# Designing a minibinder for a Dehalogenimonas phosphatase

The target is a protein-tyrosine-phosphatase from Dehalogenimonas. Its binding site for our 89-residue minibinder spans helices, strands and loops, with a hydrophobic patch bordered by charged side chains.

Target sequence: MNKILFVCYANMCRSPMAEVLYKANMGRRQDEVQSCGTGAEDGCPASPGSVKAIARYQDNSGRPLSLRNHKSQALNHPLLKWADLVLTTDIGRSHSVRRFAPEEAYKVFTIGEFVGSGDQVPDPVGGTDADYQRCAKQLDDMTKLVASRLNDIENGRFTTEVASV

Starting binder: MTLEELERRFAEILESDDPETARKALKLLRDYMKEDPQDSDKLRIILEFGAIKLERLMDPDEDDDFTDEELRKMLRGMQEALKEAIEDQ

Computed backbone of the complex, before any changes:
Amino acid sequence: MNKILFVCYANMCRSPMAEVLYKANMGRRQDEVQSCGTGAEDGCPASPGSVKAIARYQDNSGRPLSLRNHKSQALNHPLLKWADLVLTTDIGRSHSVRRFAPEEAYKVFTIGEFVGSGDQVPDPVGGTDADYQRCAKQLDDMTKLVASRLNDIENGRFTTEVASV
Amino acid sequence: MTLEELERRFAEILESDDPETARKALKLLRDYMKEDPQDSDKLRIILEFGAIKLERLMDPDEDDDFTDEELRKMLRGMQEALKEAIEDQ
């Protein structure tokens, strides 16, 4: 069981979607999951495009995923201390987290680099419903890979496989 | 090597004023993990993440510009995480 913190800029689109998608995709894992933003204000709702896009996905009980009750939160030291793993949407967010708390940087990765794809998650803000849908689909795929990678690590994957990534 | 010995040697690397600090820390983590130690899941995650991060920092193709100060602060954070994991066992 791990404590996972997803990070984007505003905590209104990408990281809230990643949070709820990971919860839906973690299978038998009982990880705790939160999200925040490097430039977030506390208490903002998820963007309407994100609420709409995420409702196309289901939790383990078959209910549509929801961000209707989401409230944004800013990156802070208690959240970073709480986290076992910090996953950012892009390299810029990783750099912001490192500058904010370099002592936590050893557990900070972009989602893409953690899963070995190198992909970054573009900000859908100002886009169409299709842009939000593409973002949700990308995060759905990526969060499945995060859960798989954590299973591999906990099952004793050795440094040689890590080095080949 | 024991987990306590790993932490002690990690601390020794941090006390040095050696430009090879990242390489030495990575080698120490790799040598420890190669012995397939029976560590908690949390500790294994700390060790694996640390090794991955250090490998990326030493990859010349990675666009990552850690300052020496940031690198040493990160290694201190890892050391504290290792100490906490030892105390929790």
């Amino acid at each position: 069981m791990n404590k996972i913190l997803f990070v984007c800029y505003a905590n209104m689109c990408r990281s809230p979607m990643a949070e709820v998608l990971y919860k839906a995709n973690m299978g038998r894992r009982q990880d705790e999951v939160q999200s925040c933003g490097t430039g977030a204000e506390d208490g903002c709702p998820a963007s309407p495009g994100s609420v709409k896009a995420i409702a196309r996905y289901q939790d383990n009980s078959g209910r549509p995923l929801s961000l209707r009750n989401h409230k944004s939160q800013a990156l802070n030291h208690p959240l970073l201390k709480w986290a076992d793993l910090v996953l950012t949407t892009d390299i810029g967010r990783s750099h912001s987290v490192r500058r904010f708390a370099p002592e936590e940087a050893y557990k900070v990765f972009t989602i893409g680099e953690f899963v070995g794809s190198g992909d970054q998650v573009p900000d859908p803000v100002g886009g169409t419903d299709a842009d939000y849908q593409r973002c949700a689909k990308q995060l759905d795929d990526m969060t499945k890979l995060v859960a798989s990678r954590l299973n591999d690590i906990e099952n004793g994957r050795f440094t040689t496989e890590v080095a080949s990534v | 090597m024991t987990l306590e010995e790993l932490e002690r040697r990690f601390a020794e690397i941090l006390e040095s004023d050696d430009p090879e600090t990242a390489r030495k820390a990575l080698k120490l983590l790799r040598d420890y993990m190669k012995e397939d130690p029976q560590d908690s899941d949390k500790l294994r995650i700390i060790l694996e993440f640390g090794a991955i991060k250090l490998e990326r920092l030493m990859d010349p193709d990675e666009d990552d510009d850690f300052t020496d100060e940031e690198l040493r602060k990160m290694l201190r954070g890892m050391q504290e995480a290792l100490k906490e994991a030892i105390e929790d066992q």

All structures and binding effects here come from computation, not experiment. Each round compares a variant with the baseline, the best design so far. Replacements are always in the binder.

1. What does E70R+E84D do? Both glutamates sit on binder helix 4, where E70 forms a salt bridge with target R98 and E84 with target K81. The variant ranks lower. Both bridges disappear, and R70 lies against target R99 and P102. Adding positive charge beside arginines is a plausible cost, though shortening residue 84 may also matter.

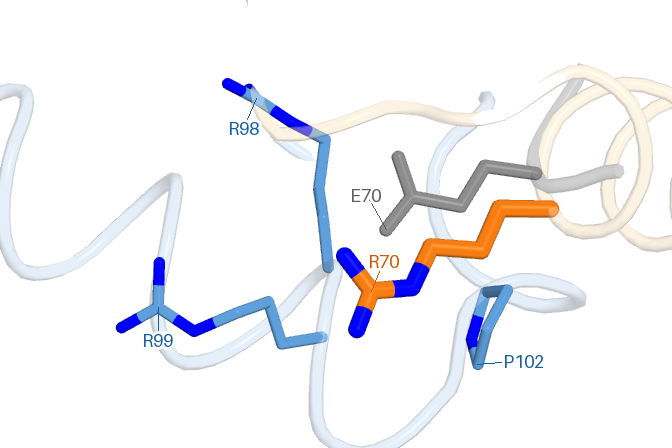
E70R near target R98, R99 and P102, with the old side chain gray, the new one orange and target residues blue. Dashes in these pictures mark polar contacts in a single prediction; the text counts only contacts that most of the models share.

2. How does R56K+F66D fare? R56, on helix 3, pairs with target E113, while the loop residue F66 rests on target R98 and A105. The combination is expected to reduce affinity sharply. K56 keeps the salt bridge but loses its packing, and D66 finds no stable partner, so the missing ring is the likelier culprit.

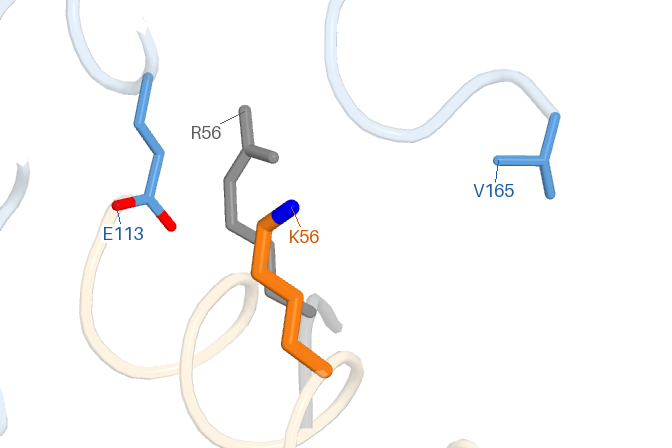
R56K with target E113 and V165.

3. What about E48Q+M78F? E48, on helix 3, touches target I153, and M78, on helix 4, touches target Y106. The variant is predicted to bind more tightly and becomes the baseline. Both new residues keep those partners, and I45 and F49 gain contacts with target E154 and L150, respectively. Aromatic packing or the removal of a charge could be responsible.

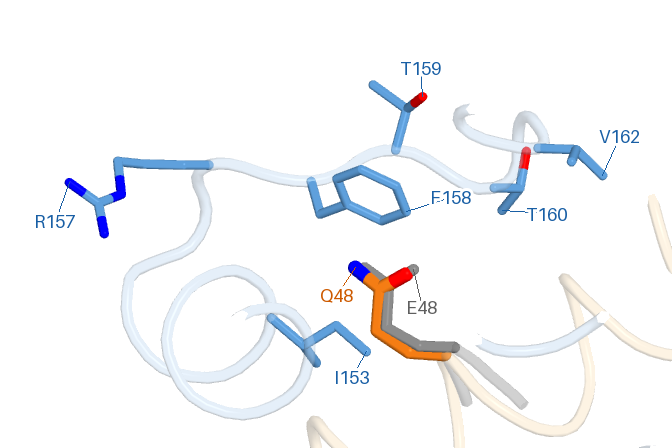
E48Q among target I153, F158, T159 and V162.

4. Does I45Y make a difference? I45, on helix 3, lies against target I153 and E154. The ranking hardly moves, so the baseline stays. Tyrosine hydrogen-bonds to target N2, E154 and the backbone of L150, but these bonds may only repay the cost of stripping water from polar groups.

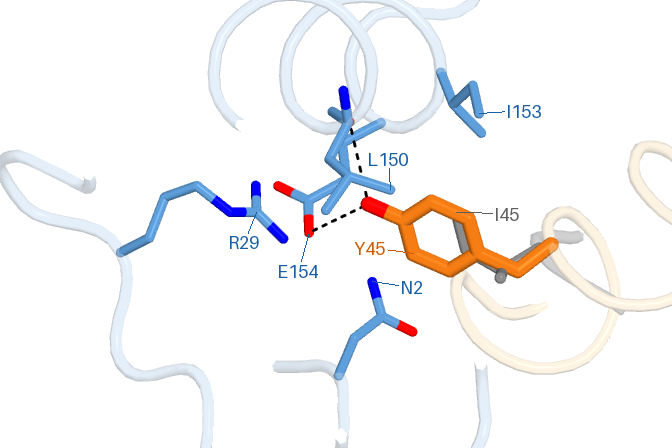
I45Y with target N2, L150, I153 and E154.

5. What happens with F66E+K73N? F66 covers target R98 and A105, and K73, on helix 4, meets target P102. The pair is computed to be strongly unfavorable. E66 forms a salt bridge to target R98, but D65 and E70 lose theirs, and N73 only grazes the surface. Another acid seems a poor substitute for the ring's packing.

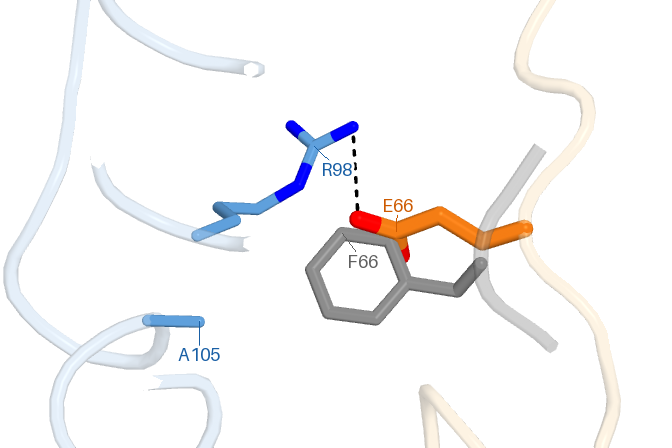
F66E beside target R98 and A105.

6. Where does F49M+G77P land? F49, on helix 3, nestles among target L85, F109, F114 and L150, while G77 skims target E103 and Y106. The variant ranks far lower. M49 trades target F114 and L150 for Y106 and K107, and P77 meets target E103. Proline may distort helix 4, although its effect is not separated from methionine's.

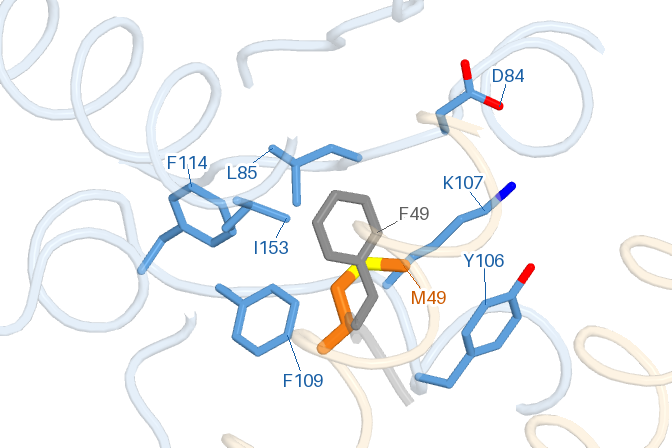
F49M among target L85, Y106, K107, F109 and F114.

7. Does I45L matter? It moves a branch in the side chain that touches target I153 and E154. Predicted affinity is essentially unchanged, and isoleucine stays. Leucine retains only the contact with target I153, suggesting that exact shape matters little here.

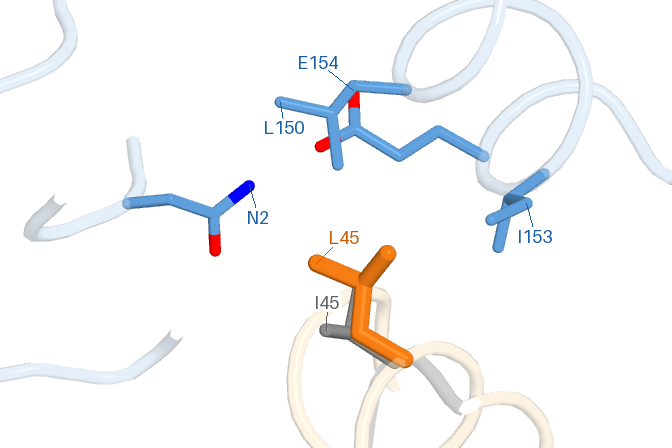
I45L near target L150, I153 and E154.

8. What follows from D65N+M74S? The loop residue D65 pairs with target R98, and M74, on helix 4, lies across target A105 and Y106. The variant is predicted to bind much more weakly. The binder shifts, N65 has no lasting contact, and S74 hydrogen-bonds to the backbone of target Y106. That bond probably cannot make up for the lost packing and salt bridge.

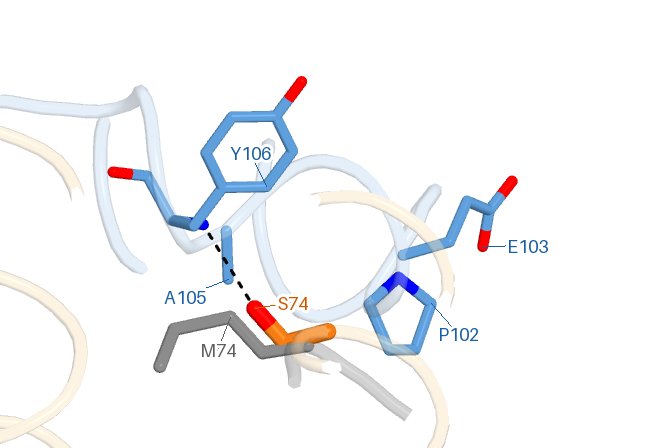
M74S with target P102, E103, A105 and Y106.

9. How about D63Q+E70D? D63, in the loop, brushes target H95, and E70 both leans on and pairs with target R98. The result ranks level with the baseline and is not kept. Q63 has no steady partner, while D70 preserves the salt bridge, suggesting that charge matters more than length at position 70.

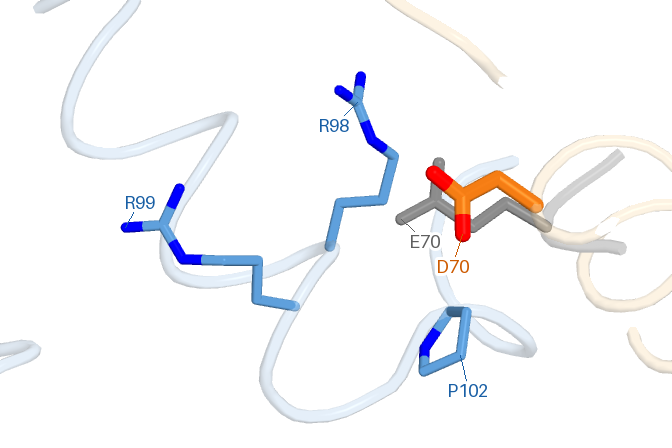
E70D near target R98, R99 and P102.

10. What does F49V+D65W change? F49 occupies the hydrophobic patch around target F109, and D65 bridges to target R98. The pair is computed to be roughly neutral, leaving the baseline in place. V49 touches target Y106, K107 and F109, the backbone of W65 hydrogen-bonds to target R98, and D64 bonds to target H95. The D65 bridge thus looks replaceable.

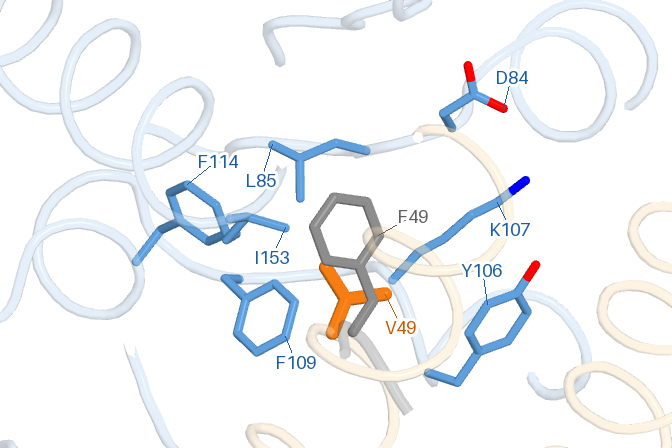
F49V among target Y106, K107, F109 and F114.

11. What is the effect of K73A? The lysine rests against target P102. Affinity is expected to stay about the same, and the baseline holds. Alanine still reaches that proline, so lysine's length and charge appear to add little.

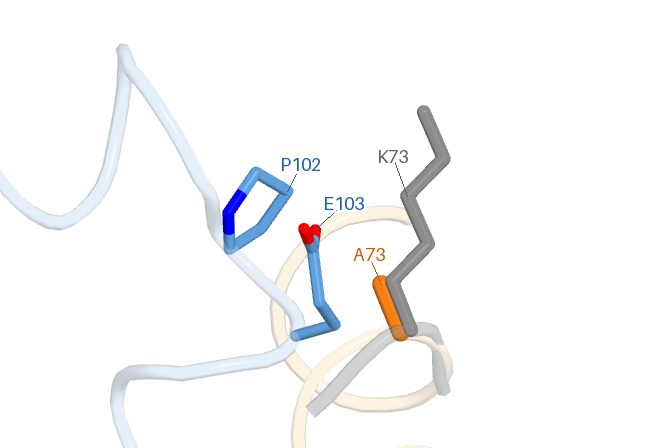
K73A beside target P102 and E103.

12. How does I45V+K73R compare? I45 contacts target I153 and E154, and K73 contacts target P102. The variant ranks about equally and is set aside. V45 touches target M1 instead, and R73 adds a salt bridge to target E103. Either both positions are tolerant or the effects cancel.

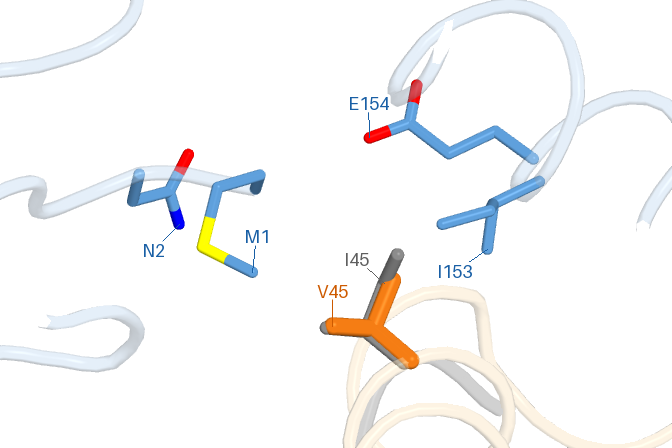
I45V with target M1, N2, I153 and E154.

13. What comes of F49L? The ring sits against target L85, F109, F114 and L150. This replacement is expected to enhance affinity and joins the baseline. Leucine keeps the first three partners and exchanges target L150 for K107, while D41 gains contact with target E154. A somewhat smaller hydrophobic side chain may fit this patch more comfortably.

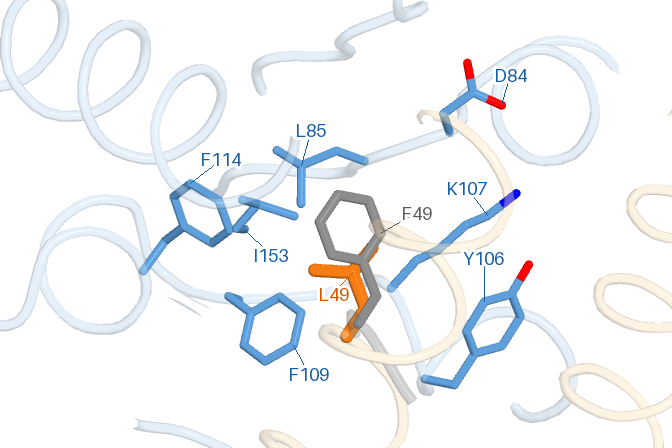
F49L among target L85, K107, F109 and F114.

14. Does Q48E+K73A move the ranking? Q48 touches target I153, F158 and V162 and hydrogen-bonds to T159; binder K73 meets target P102. Predicted binding is about the same, so neither is adopted. E48 retains target I153 and F158, and A73 retains target P102. This hints that M78F drove the gain in round 3, though it is never tested alone.

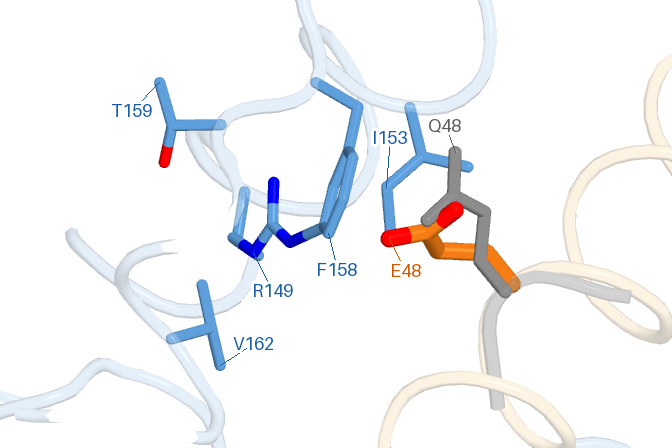
Q48E near target I153, F158, T159 and V162.

15. What happens with K53L+R56T on helix 3? K53 lies along target Y106 and F109 and hydrogen-bonds to the backbone of V108, while binder R56 pairs with target E113. The change is computed to be highly unfavorable. L53 keeps only target Y106, and T56 makes no persistent contact. Both probably lack the reach and polar tips these interactions require.

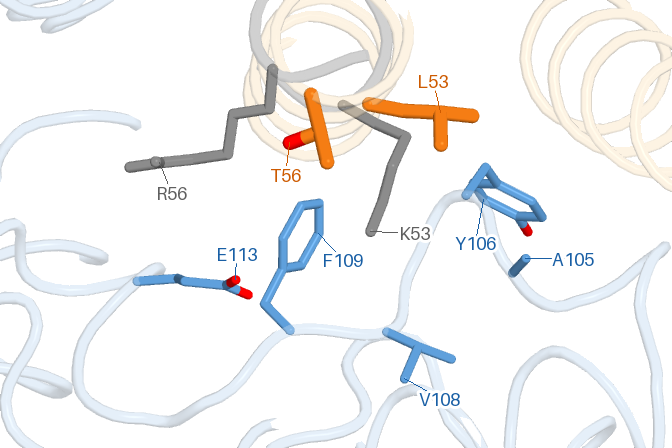
K53L+R56T with target Y106, V108, F109 and E113.

16. How does R30F+K42Y turn out? R30, on helix 2, has no stable target contact, and K42, on helix 3, forms a salt bridge with target D84. The variant ranks far lower. Its placement is too uncertain for contacts to explain the result, although losing that bridge could contribute.

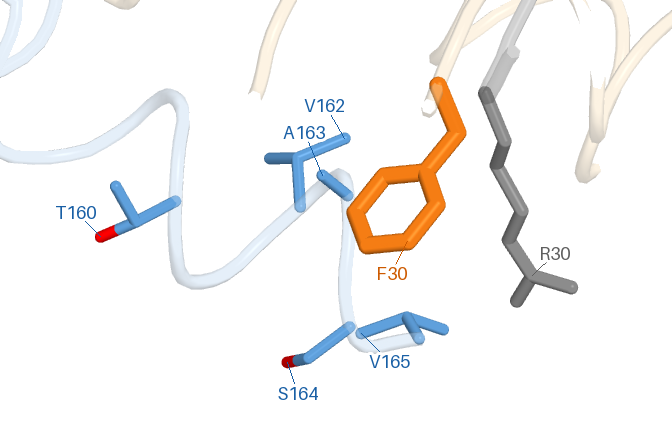
R30F, laid onto the earlier design's pose, near target T160, V162 and V165.

17. What does I52D+D65P bring? I52, on helix 3, touches target F109 and F158, and D65 pairs with target R98. The variant is predicted to bind more tightly and is carried forward. D52 still touches target F109 and gains a salt bridge to R149. P65 scarcely reaches target R98, but D64 now hydrogen-bonds to target H95. The new charge pair, a stiffer loop or both may explain the gain.

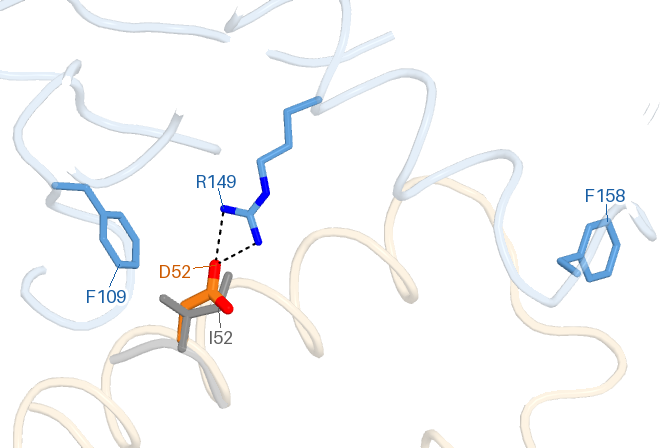
I52D with target F109, R149 and F158.

The best design overall carries E48Q+F49L+I52D+D65P+M78F. It ranks far higher than the start, and its interface is predicted with confidence.

Final binder: MTLEELERRFAEILESDDPETARKALKLLRDYMKEDPQDSDKLRIILQLGADKLERLMDPDEDDPFTDEELRKMLRGFQEALKEAIEDQ

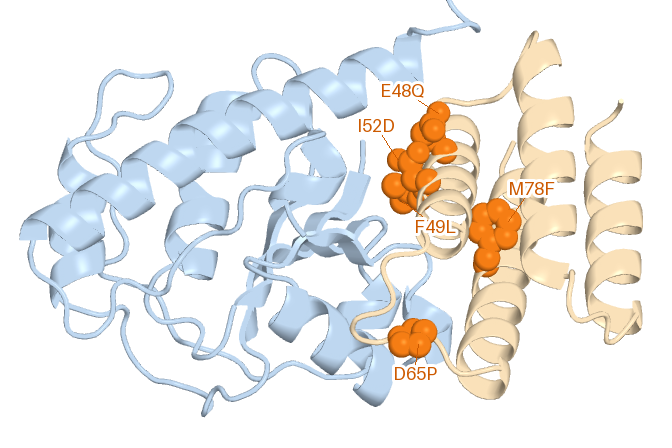
The final complex, with the target pale blue, the binder pale orange and side chains that differ from the start as orange spheres.

For this target, the predictions favor a hydrophobic center supplied by binder helices 3 and 4. Leucine is the preferred residue tried at position 49, against target L85, F109 and F114. M74, F78 and A81 gather around target Y106, and F66 covers target R98 and A105. Variants with an acid at 66 or serine at 74 rank far lower, though each carries a second replacement.

Around that center, the predictions favor complementary charges: binder D52 facing target R149, D64 and an acid at 70 facing target R98, and K42 facing target D84. Long, basic side chains at 53 and 56 reach the target's V108 backbone and E113. Binder positions 45, 48, 65 and 73 appear more forgiving, and extra contacts at 45 or 73 bring no clear predicted gain.

Judging from paired replacements, the changes to avoid are positive charge at binder position 70, proline within helix 4, shortening 53 and 56 together, making 30 and 42 both aromatic, and trading the packing at 66 or 74 for a polar contact.